# Designing a nanobody against Sphingomonas TonB

How does a binder grip a site that mixes exposed backbone, greasy side chains and charges of both signs? The target here, the energy transducer TonB from Sphingomonas, offers a strand edge beside a loop rich in glycine and proline. Polar groups must trade water for new partners, and nonpolar groups must fit without crowding. All structures and binding effects below come from modelling, and none has been tested in the laboratory.

Target sequence: PAPPAPPAPPAPPAPPTVSKAAGLRGNPGQYFGPDAYPPSAQREGAEGRVSAKLSIGTDGRVTDCSILSSSGNRALDDATCRISKARVRFTPAQDAAGNPIASSYTLNIRWQLPQE

Starting nanobody: QVQLVESGGGLVQAGGSLRLSCAASGFTFSDYEIGWYRQAPGKEREFVAAISSSGRGKYYADSVKGRFTISRDNAKNTVYLQMNSLKPEDTAVYYCAVLLVSPRWDWVLRLYWGQGTQVTVSS

Folding the sequences together gives this model.
Amino acid sequence: PAPPAPPAPPAPPAPPTVSKAAGLRGNPGQYFGPDAYPPSAQREGAEGRVSAKLSIGTDGRVTDCSILSSSGNRALDDATCRISKARVRFTPAQDAAGNPIASSYTLNIRWQLPQE
Amino acid sequence: QVQLVESGGGLVQAGGSLRLSCAASGFTFSDYEIGWYRQAPGKEREFVAAISSSGRGKYYADSVKGRFTISRDNAKNTVYLQMNSLKPEDTAVYYCAVLLVSPRWDWVLRLYWGQGTQVTVSS
Repeated sequence: PAPPAPPAPPAPPAPPTVSKAAGLRGNPGQYFGPDAYPPSAQREGAEGRVSAKLSIGTDGRVTDCSILSSSGNRALDDATCRISKARVRFTPAQDAAGNPIASSYTLNIRWQLPQE
Repeated sequence: QVQLVESGGGLVQAGGSLRLSCAASGFTFSDYEIGWYRQAPGKEREFVAAISSSGRGKYYADSVKGRFTISRDNAKNTVYLQMNSLKPEDTAVYYCAVLLVSPRWDWVLRLYWGQGTQVTVSS
């Protein structure tokens, strides 16, 4: 008779339970100066909506940014991620015990130029 | 209604000084960074200076460092640009600007400019 099969590998650990979602810290206006609107996008008259997935670390900083839906303009997409990673800060998500945990946040930005 | 109104421009001889003002209304001025930009004829608009919402952060283009000083008075909803040691290459229309953020469902980021004030520096 064949030897018994080896035991199954252990199940992967369950993801942490999010008890409190990450929250934006501070005033959004403090993250975006007028130089945030890329000059190339201004010259082209480019506007548009960006949806980006932000990865938020346990310290509340944005550790990664990926574009979920493009504005149709690369400069606007790049600016969304660049400023999120450089300047935007969060109160990190927490588990049920109040420990900070990594999480994600979907940021939707609509870039608009002055109307006449 | 969001408004930015620049004033204080004029004609000045090289080496002279001007003080520009930017009066803001229609938004919570103290929440936002304000910038000064300029555009000379036939050239693209360029950054001059910016000031953080608290007034503690001040940033200048290399071409104006040491000559221009940005400041703000949040009680008067006004940003100032003190321009000293003016040169003919400082001749331009000067604009103030703000990028307003309306954090509803989307974060709506709308750029606003004033109509500008002319600064002319004669040799």

Numbering runs sequentially along each chain and follows no antibody scheme. In the starting model, the binder's third variable loop, CDR3, dominates the interface. Its Trp107, Leu109 and Leu111 pair their backbones with target Asn108, Arg110 and Gln112, while their side chains cover neighbouring target residues. Each step alters the binder and is compared with the parent sequence, the best design up to that point.

## Step 1: Gly35Leu and Asp106Asn

With Gly35Leu in CDR1 and Asp106Asn in CDR3, the design comes out far behind in the prediction. No reliable bound arrangement emerges. In the parent, binder Gly35 grazes target Pro34, and binder Asp106 forms salt bridges with target Arg49 and Arg110. Asparagine removes that charge, while leucine adds bulk where there was no side chain. Either could be responsible, and both are discarded.

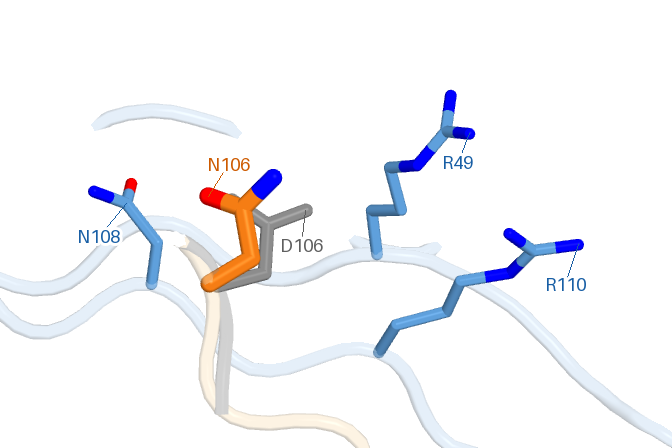
Asp106Asn beside target Arg49, Asn108 and Arg110, with the old side chain gray, the new one orange and target residues blue. Here and below, any dashes link polar atoms that lie close in one sampled model; some don't hold up in repeat predictions, and the text doesn't count them.

## Step 2: Arg110Lys

The CDR3 substitution Arg110Lys leaves the modelled interaction essentially unchanged. The binder's arginine hydrogen-bonds to target Gln112 and the backbone of target Leu113, whereas lysine only rests against Gln112. Those bonds seem to add little here, perhaps because water can replace them. The parent stays.

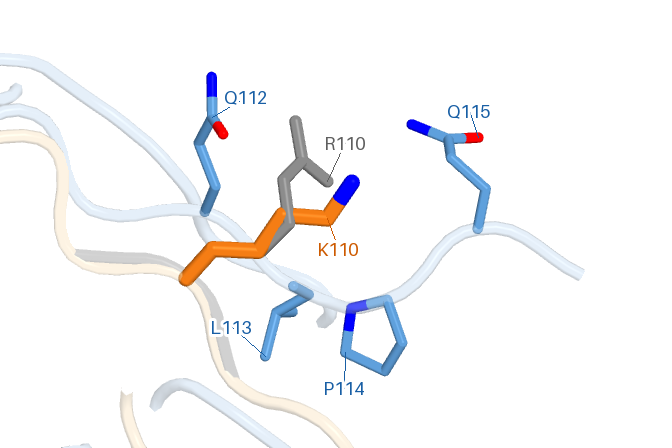
Arg110Lys with target Gln112, Leu113, Pro114 and Gln115.

## Step 3: Tyr32Leu and Asp106Trp

The modelled interaction gets much weaker with Tyr32Leu in CDR1 and Asp106Trp in CDR3. The complex has no dependable placement, so neither is kept. Binder Tyr32 had covered target Gly29, and tryptophan replaces the acid facing the target arginines with a large neutral ring. Sharing the loss of Asp106 with step 1 suggests that its charge matters, though neither step isolates it.

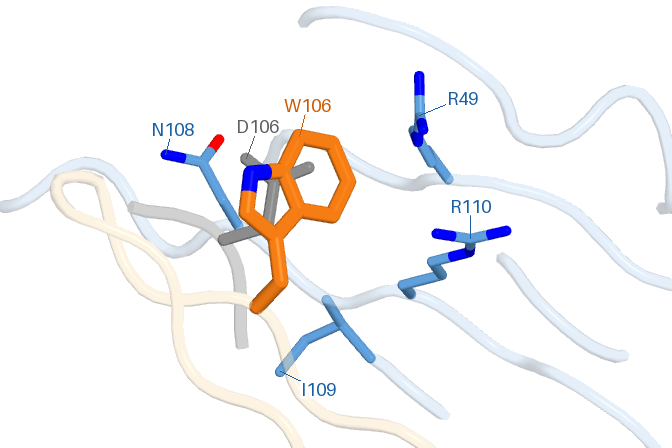
Asp106Trp near target Arg49, Asn108, Ile109 and Arg110.

## Step 4: Val98Tyr and Trp107His

Val98Tyr and Trp107His, both in CDR3, put the design far behind in the prediction. Again the model cannot settle on a complex. Binder Trp107 normally lies against target Leu24, Pro28, Phe32, Leu107 and Ile109, a greasy patch that the smaller, more polar histidine probably covers poorly. Tyrosine could also crowd binder position 98, where valine only skims target Pro34. Both are dropped.

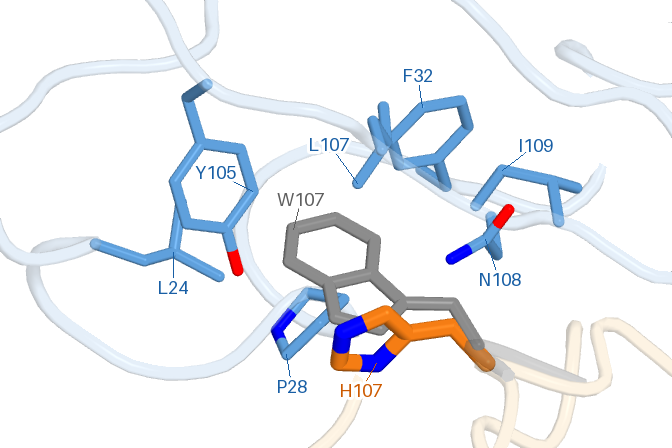
Trp107His among target Leu24, Pro28, Phe32, Leu107 and Ile109.

## Step 5: Tyr112Phe

Tyr112Phe, at the end of CDR3, comes out level with the parent in the prediction. The binder's tyrosine just brushes target Pro114, and phenylalanine makes no lasting contact. The hydroxyl appears dispensable, but removing it gains nothing, so tyrosine remains.

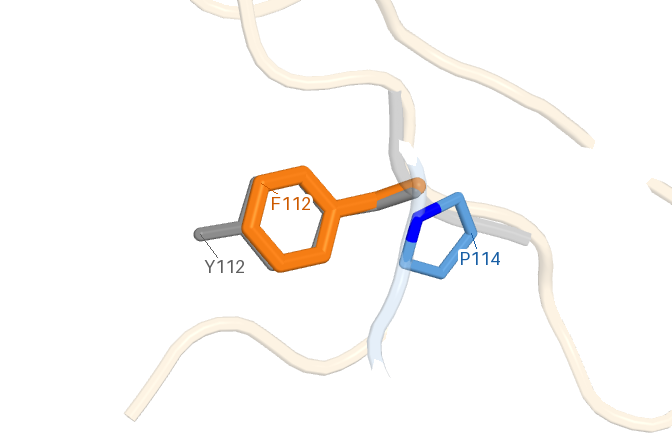
Tyr112Phe next to target Pro114.

## Step 6: Gly57Lys and Arg110Lys

Combining Gly57Lys in CDR2 with Arg110Lys in CDR3 makes little difference to the modelled interaction. Neither residue at binder position 57 engages the target steadily, so the added charge has no partner there. Binder Lys110 again keeps the packing against target Gln112 and loses arginine's hydrogen bonds. The parent is retained.

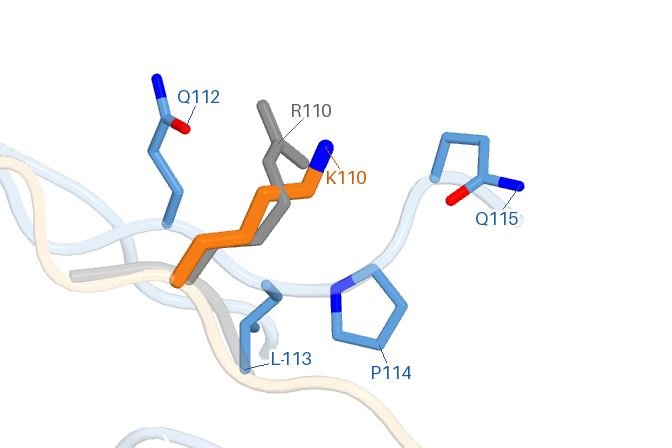
Arg110Lys alongside target residues Gln112 to Gln115.

## Step 7: Leu99Ala and Arg104Gly

The CDR3 pair Leu99Ala and Arg104Gly comes out neither ahead nor behind in the prediction. Binder Leu99 lies against target Gly33, while alanine only grazes target Phe32, Gly33 and Pro34. Binder position 104 has no steady contact either way. Elsewhere, binder Leu109 gains packing with target Tyr37, and binder Asp31 and Val101 lose contacts. A large side chain seems unnecessary at 99, but the pair is not adopted.

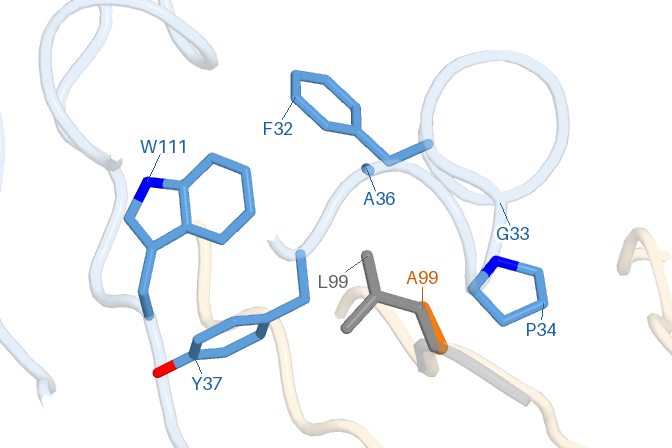
Leu99Ala with target Phe32, Gly33, Pro34 and Tyr37.

## Step 8: Ile34Leu and Pro103Leu

With Ile34Leu in CDR1 and Pro103Leu in CDR3, the modelled interaction gets stronger. The direct contacts hardly explain why: binder residue 34 still skims target Pro34, and binder residue 103 still meets target Pro28. In the binder framework, however, Tyr37 gains a hydrogen bond to the backbone of target Pro34, and Phe47 settles against target Asp35. A small adjustment in fit is plausible. Both substitutions enter the parent sequence.

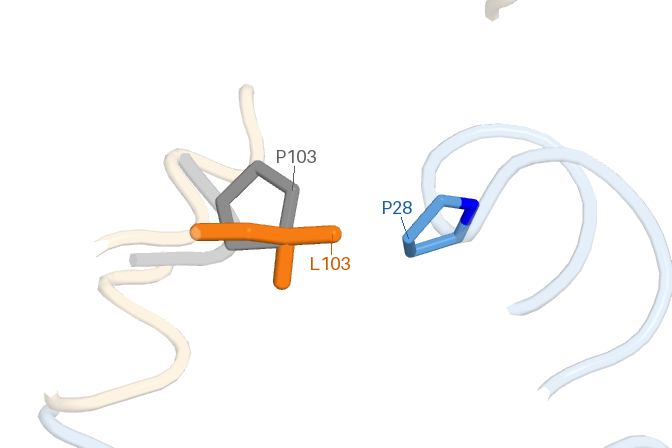
Pro103Leu beside target Pro28.

## Step 9: Leu34Ile and Leu103Gly

Leu34Ile in CDR1 and Leu103Gly in CDR3 leave the design about even in the prediction. Glycine gives up the contact with target Pro28, and isoleucine still grazes target Pro34. The framework contacts gained in step 8 disappear, while others form, including a hydrogen bond from binder Asp106 to target Asn108.

This variant differs from the start only by glycine in place of Pro103, yet it matches the improved parent. Removing proline's backbone constraint may therefore matter more than adding leucine's bulk. The parent keeps both leucines.

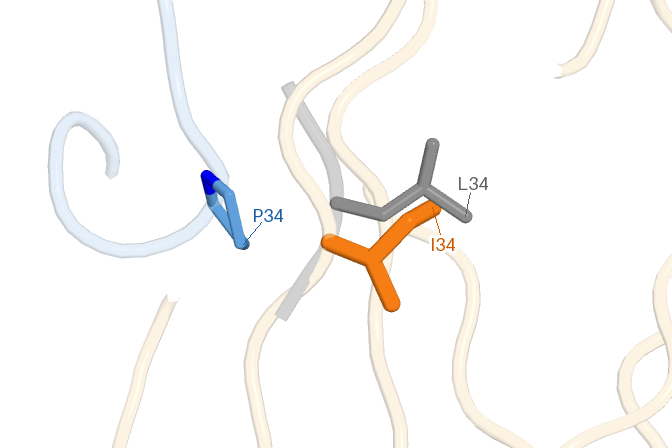
Leu34Ile near target Pro34.

## Step 10: Leu34Phe and Arg110Pro

Leu34Phe in CDR1 together with Arg110Pro in CDR3 makes the modelled interaction far weaker. No trustworthy complex results. Binder Arg110, which contacts target Gln112 and Leu113, sits between residues that pair with the target strand, and proline could distort that stretch. Phenylalanine, replacing a leucine that hardly reaches the target, might instead disturb the binder's own packing. Neither is carried forward.

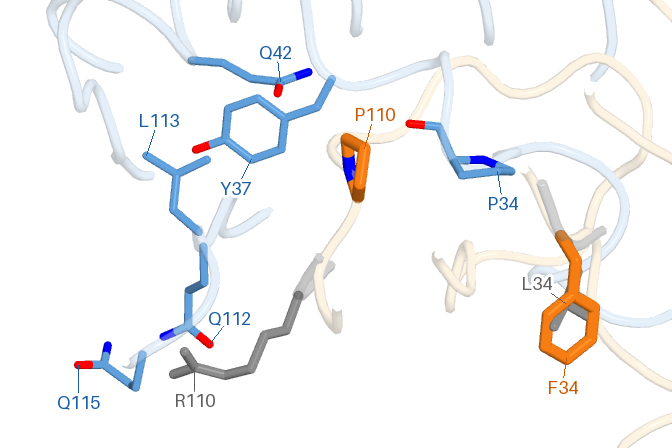
Arg110Pro and Leu34Phe laid onto the parent's pose, with target Pro34, Tyr37, Gln42, Gln112 and Leu113.

## Step 11: Val101Met

The prediction hardly moves with Val101Met in CDR3. Methionine touches target Pro28 as valine does, while binder Leu103 loses its contact with that proline. The longer side chain seems merely to redistribute the packing, and valine stays.

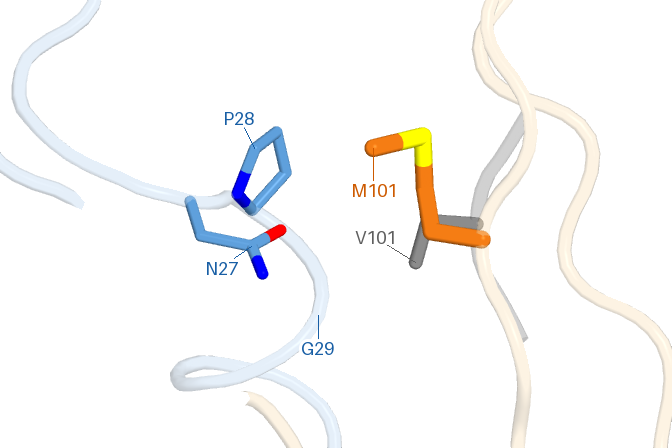
Val101Met with target Asn27, Pro28 and Gly29.

## Step 12: Leu99Ser

Leu99Ser in CDR3 brings the design out ahead in the prediction. Leucine lies against target Phe32 and Gly33, whereas serine hydrogen-bonds to the Gly33 backbone. Alanine gave no gain in the step 7 pair, so the hydroxyl probably offers something beyond small size.

Binder Trp107 also gains a hydrogen bond to target Tyr105, and binder Leu109 reaches target Tyr37. Binder Asp106 loses its salt bridge with target Arg110, so that particular bridge appears expendable. Ser99 joins the parent sequence.

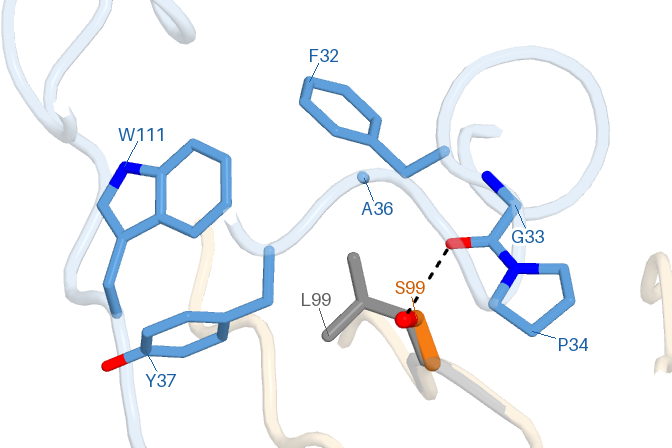
Leu99Ser beside target Phe32, Gly33, Pro34 and Tyr37.

## Step 13: Glu33Ser and Leu103Phe

The modelled interaction gets weaker with Glu33Ser in CDR1 and Leu103Phe in CDR3. Binder Glu33 forms a salt bridge with target Arg87 and lies against target Gly33, though it is also near the like charge of target Asp35. Serine removes attraction and repulsion alike, leaving glancing contacts. Phenylalanine loses target Pro28, but so did glycine in step 9 without an evident cost. The lost salt bridge is thus a plausible, unproven cause. Both are set aside.

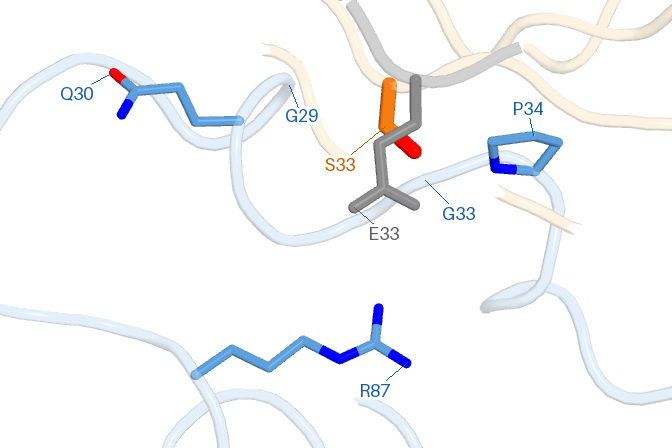
Glu33Ser with target Gly29, Gly33, Pro34 and Arg87.

## Step 14: Ala97Ile

Ala97Ile, at the base of CDR3, comes out behind in the prediction. Alanine only brushes target Pro34 in this parent, and isoleucine makes fuller contact. More contact need not mean a better fit: the branched side chain may crowd the target loop or its own neighbours. Alanine is kept.

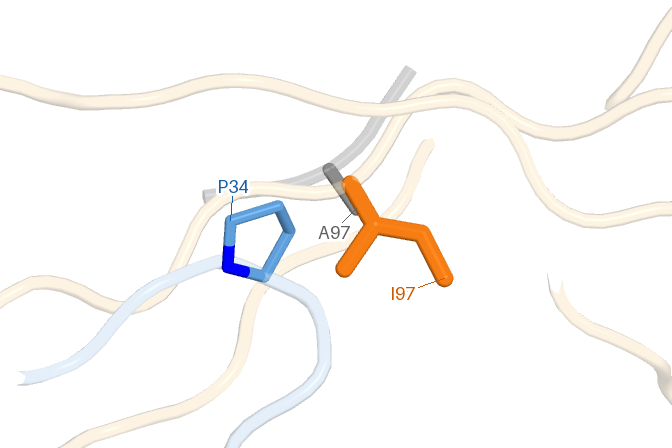
Ala97Ile next to target Pro34.

## Step 15: Tyr59Lys and Val98Ile

Tyr59Lys in CDR2 and Val98Ile in CDR3 together strengthen the modelled interaction. Binder Tyr59 hydrogen-bonds to target Asp35, and lysine turns that contact into a salt bridge, despite the nearby positive charge of target Arg87. Isoleucine skims target Pro34 as valine did, and binder Ser99 gains packing against target Phe32. The charge pair is the most visible explanation, but isoleucine may contribute. Both pass into the parent sequence.

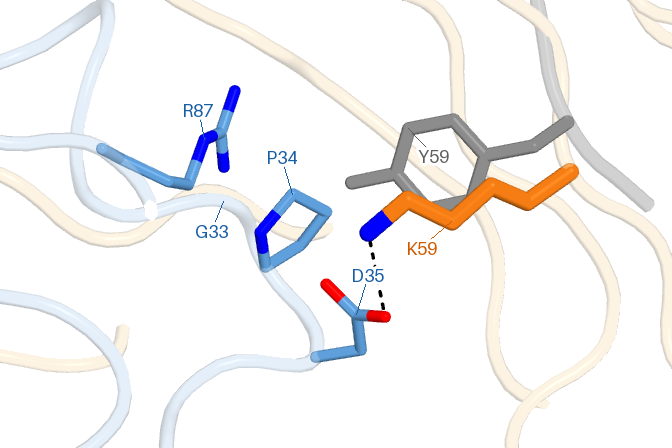
Tyr59Lys with target Gly33, Pro34, Asp35 and Arg87.

## Step 16: Leu103Pro and Arg110Lys

With Leu103Pro and Arg110Lys in CDR3, the design falls behind in the prediction. Proline still meets target Pro28, lysine loses the hydrogen bonds to target Gln112 and Leu113, and binder Ser99 slips off target Phe32. Since Arg110Lys was neutral in an earlier parent, the restored proline is the likelier cause, consistent with steps 8 and 9. The parent stands.

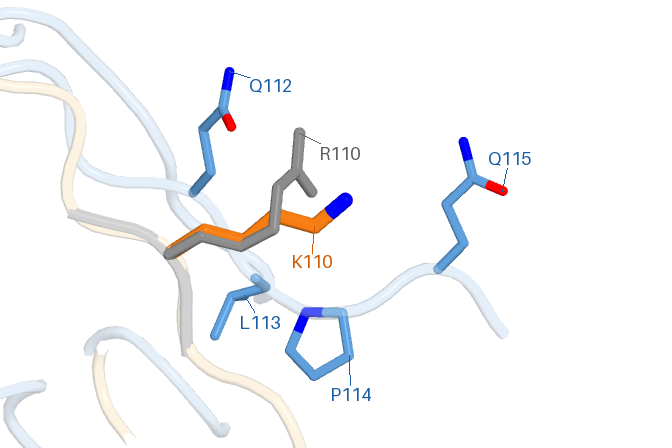
Arg110Lys near target Gln112, Leu113, Pro114 and Gln115.

## Step 17: Ser99Asp and Leu111Val

Ser99Asp and Leu111Val, both in CDR3, leave the modelled interaction much weaker. The binder has no convincing placement. Aspartate would put a charge where serine meets target Phe32 and the Gly33 backbone, which may be costly away from water. The shorter valine may fail to span target Tyr37, Gln42 and Pro114 as leucine does. The effects cannot be separated, and neither substitution is kept.

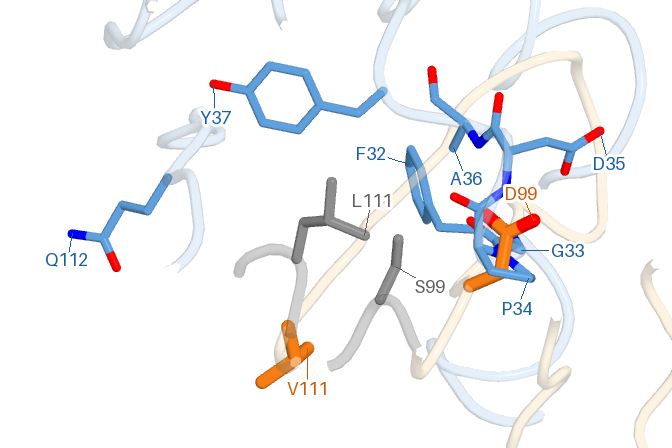
Leu111Val and Ser99Asp laid onto the parent's pose, with target Phe32, Gly33, Asp35, Tyr37 and Gln112.

## What the predictions favor

The best design is the one from step 15, carrying Ile34Leu, Tyr59Lys, Val98Ile, Leu99Ser and Pro103Leu. It comes out far ahead of the start in the prediction, and its interface is modelled with confidence.

Final nanobody: QVQLVESGGGLVQAGGSLRLSCAASGFTFSDYELGWYRQAPGKEREFVAAISSSGRGKKYADSVKGRFTISRDNAKNTVYLQMNSLKPEDTAVYYCAISLVSLRWDWVLRLYWGQGTQVTVSS

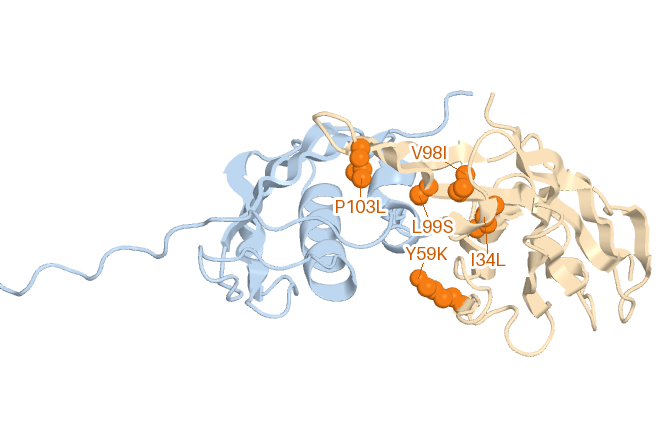
The whole final complex, with the target pale blue, the binder pale orange and side chains that differ from the start as orange spheres.

The predictions favor a CDR3 that pairs with the target strand from Asn108 to Gln112 and presents large hydrophobic side chains. Binder Trp107 covers the patch around target Leu24 and Phe32, Leu109 meets target Ile109 and Trp111, and Leu111 meets target Tyr37 and Pro114. Near target Gly33 and Pro34, they favor a small hydrogen-bonding serine at binder position 99 and a compact alanine at 97.

Around this core, the favored design matches charges: binder Lys59 with target Asp35, Glu33 with target Arg87, Asp106 with target Arg49, and framework Glu44 with target Arg43. Binder positions 57, 101, 104 and 112 tolerate the replacements tried.

The clearest thing to avoid is isoleucine's bulk at binder position 97. Paired substitutions also caution against proline at binder 103 or 110, removing the acids at 33 or 106, shrinking Trp107 or Leu111, charging position 99, and much larger side chains at 32's neighbours 34 and 35 or at 98.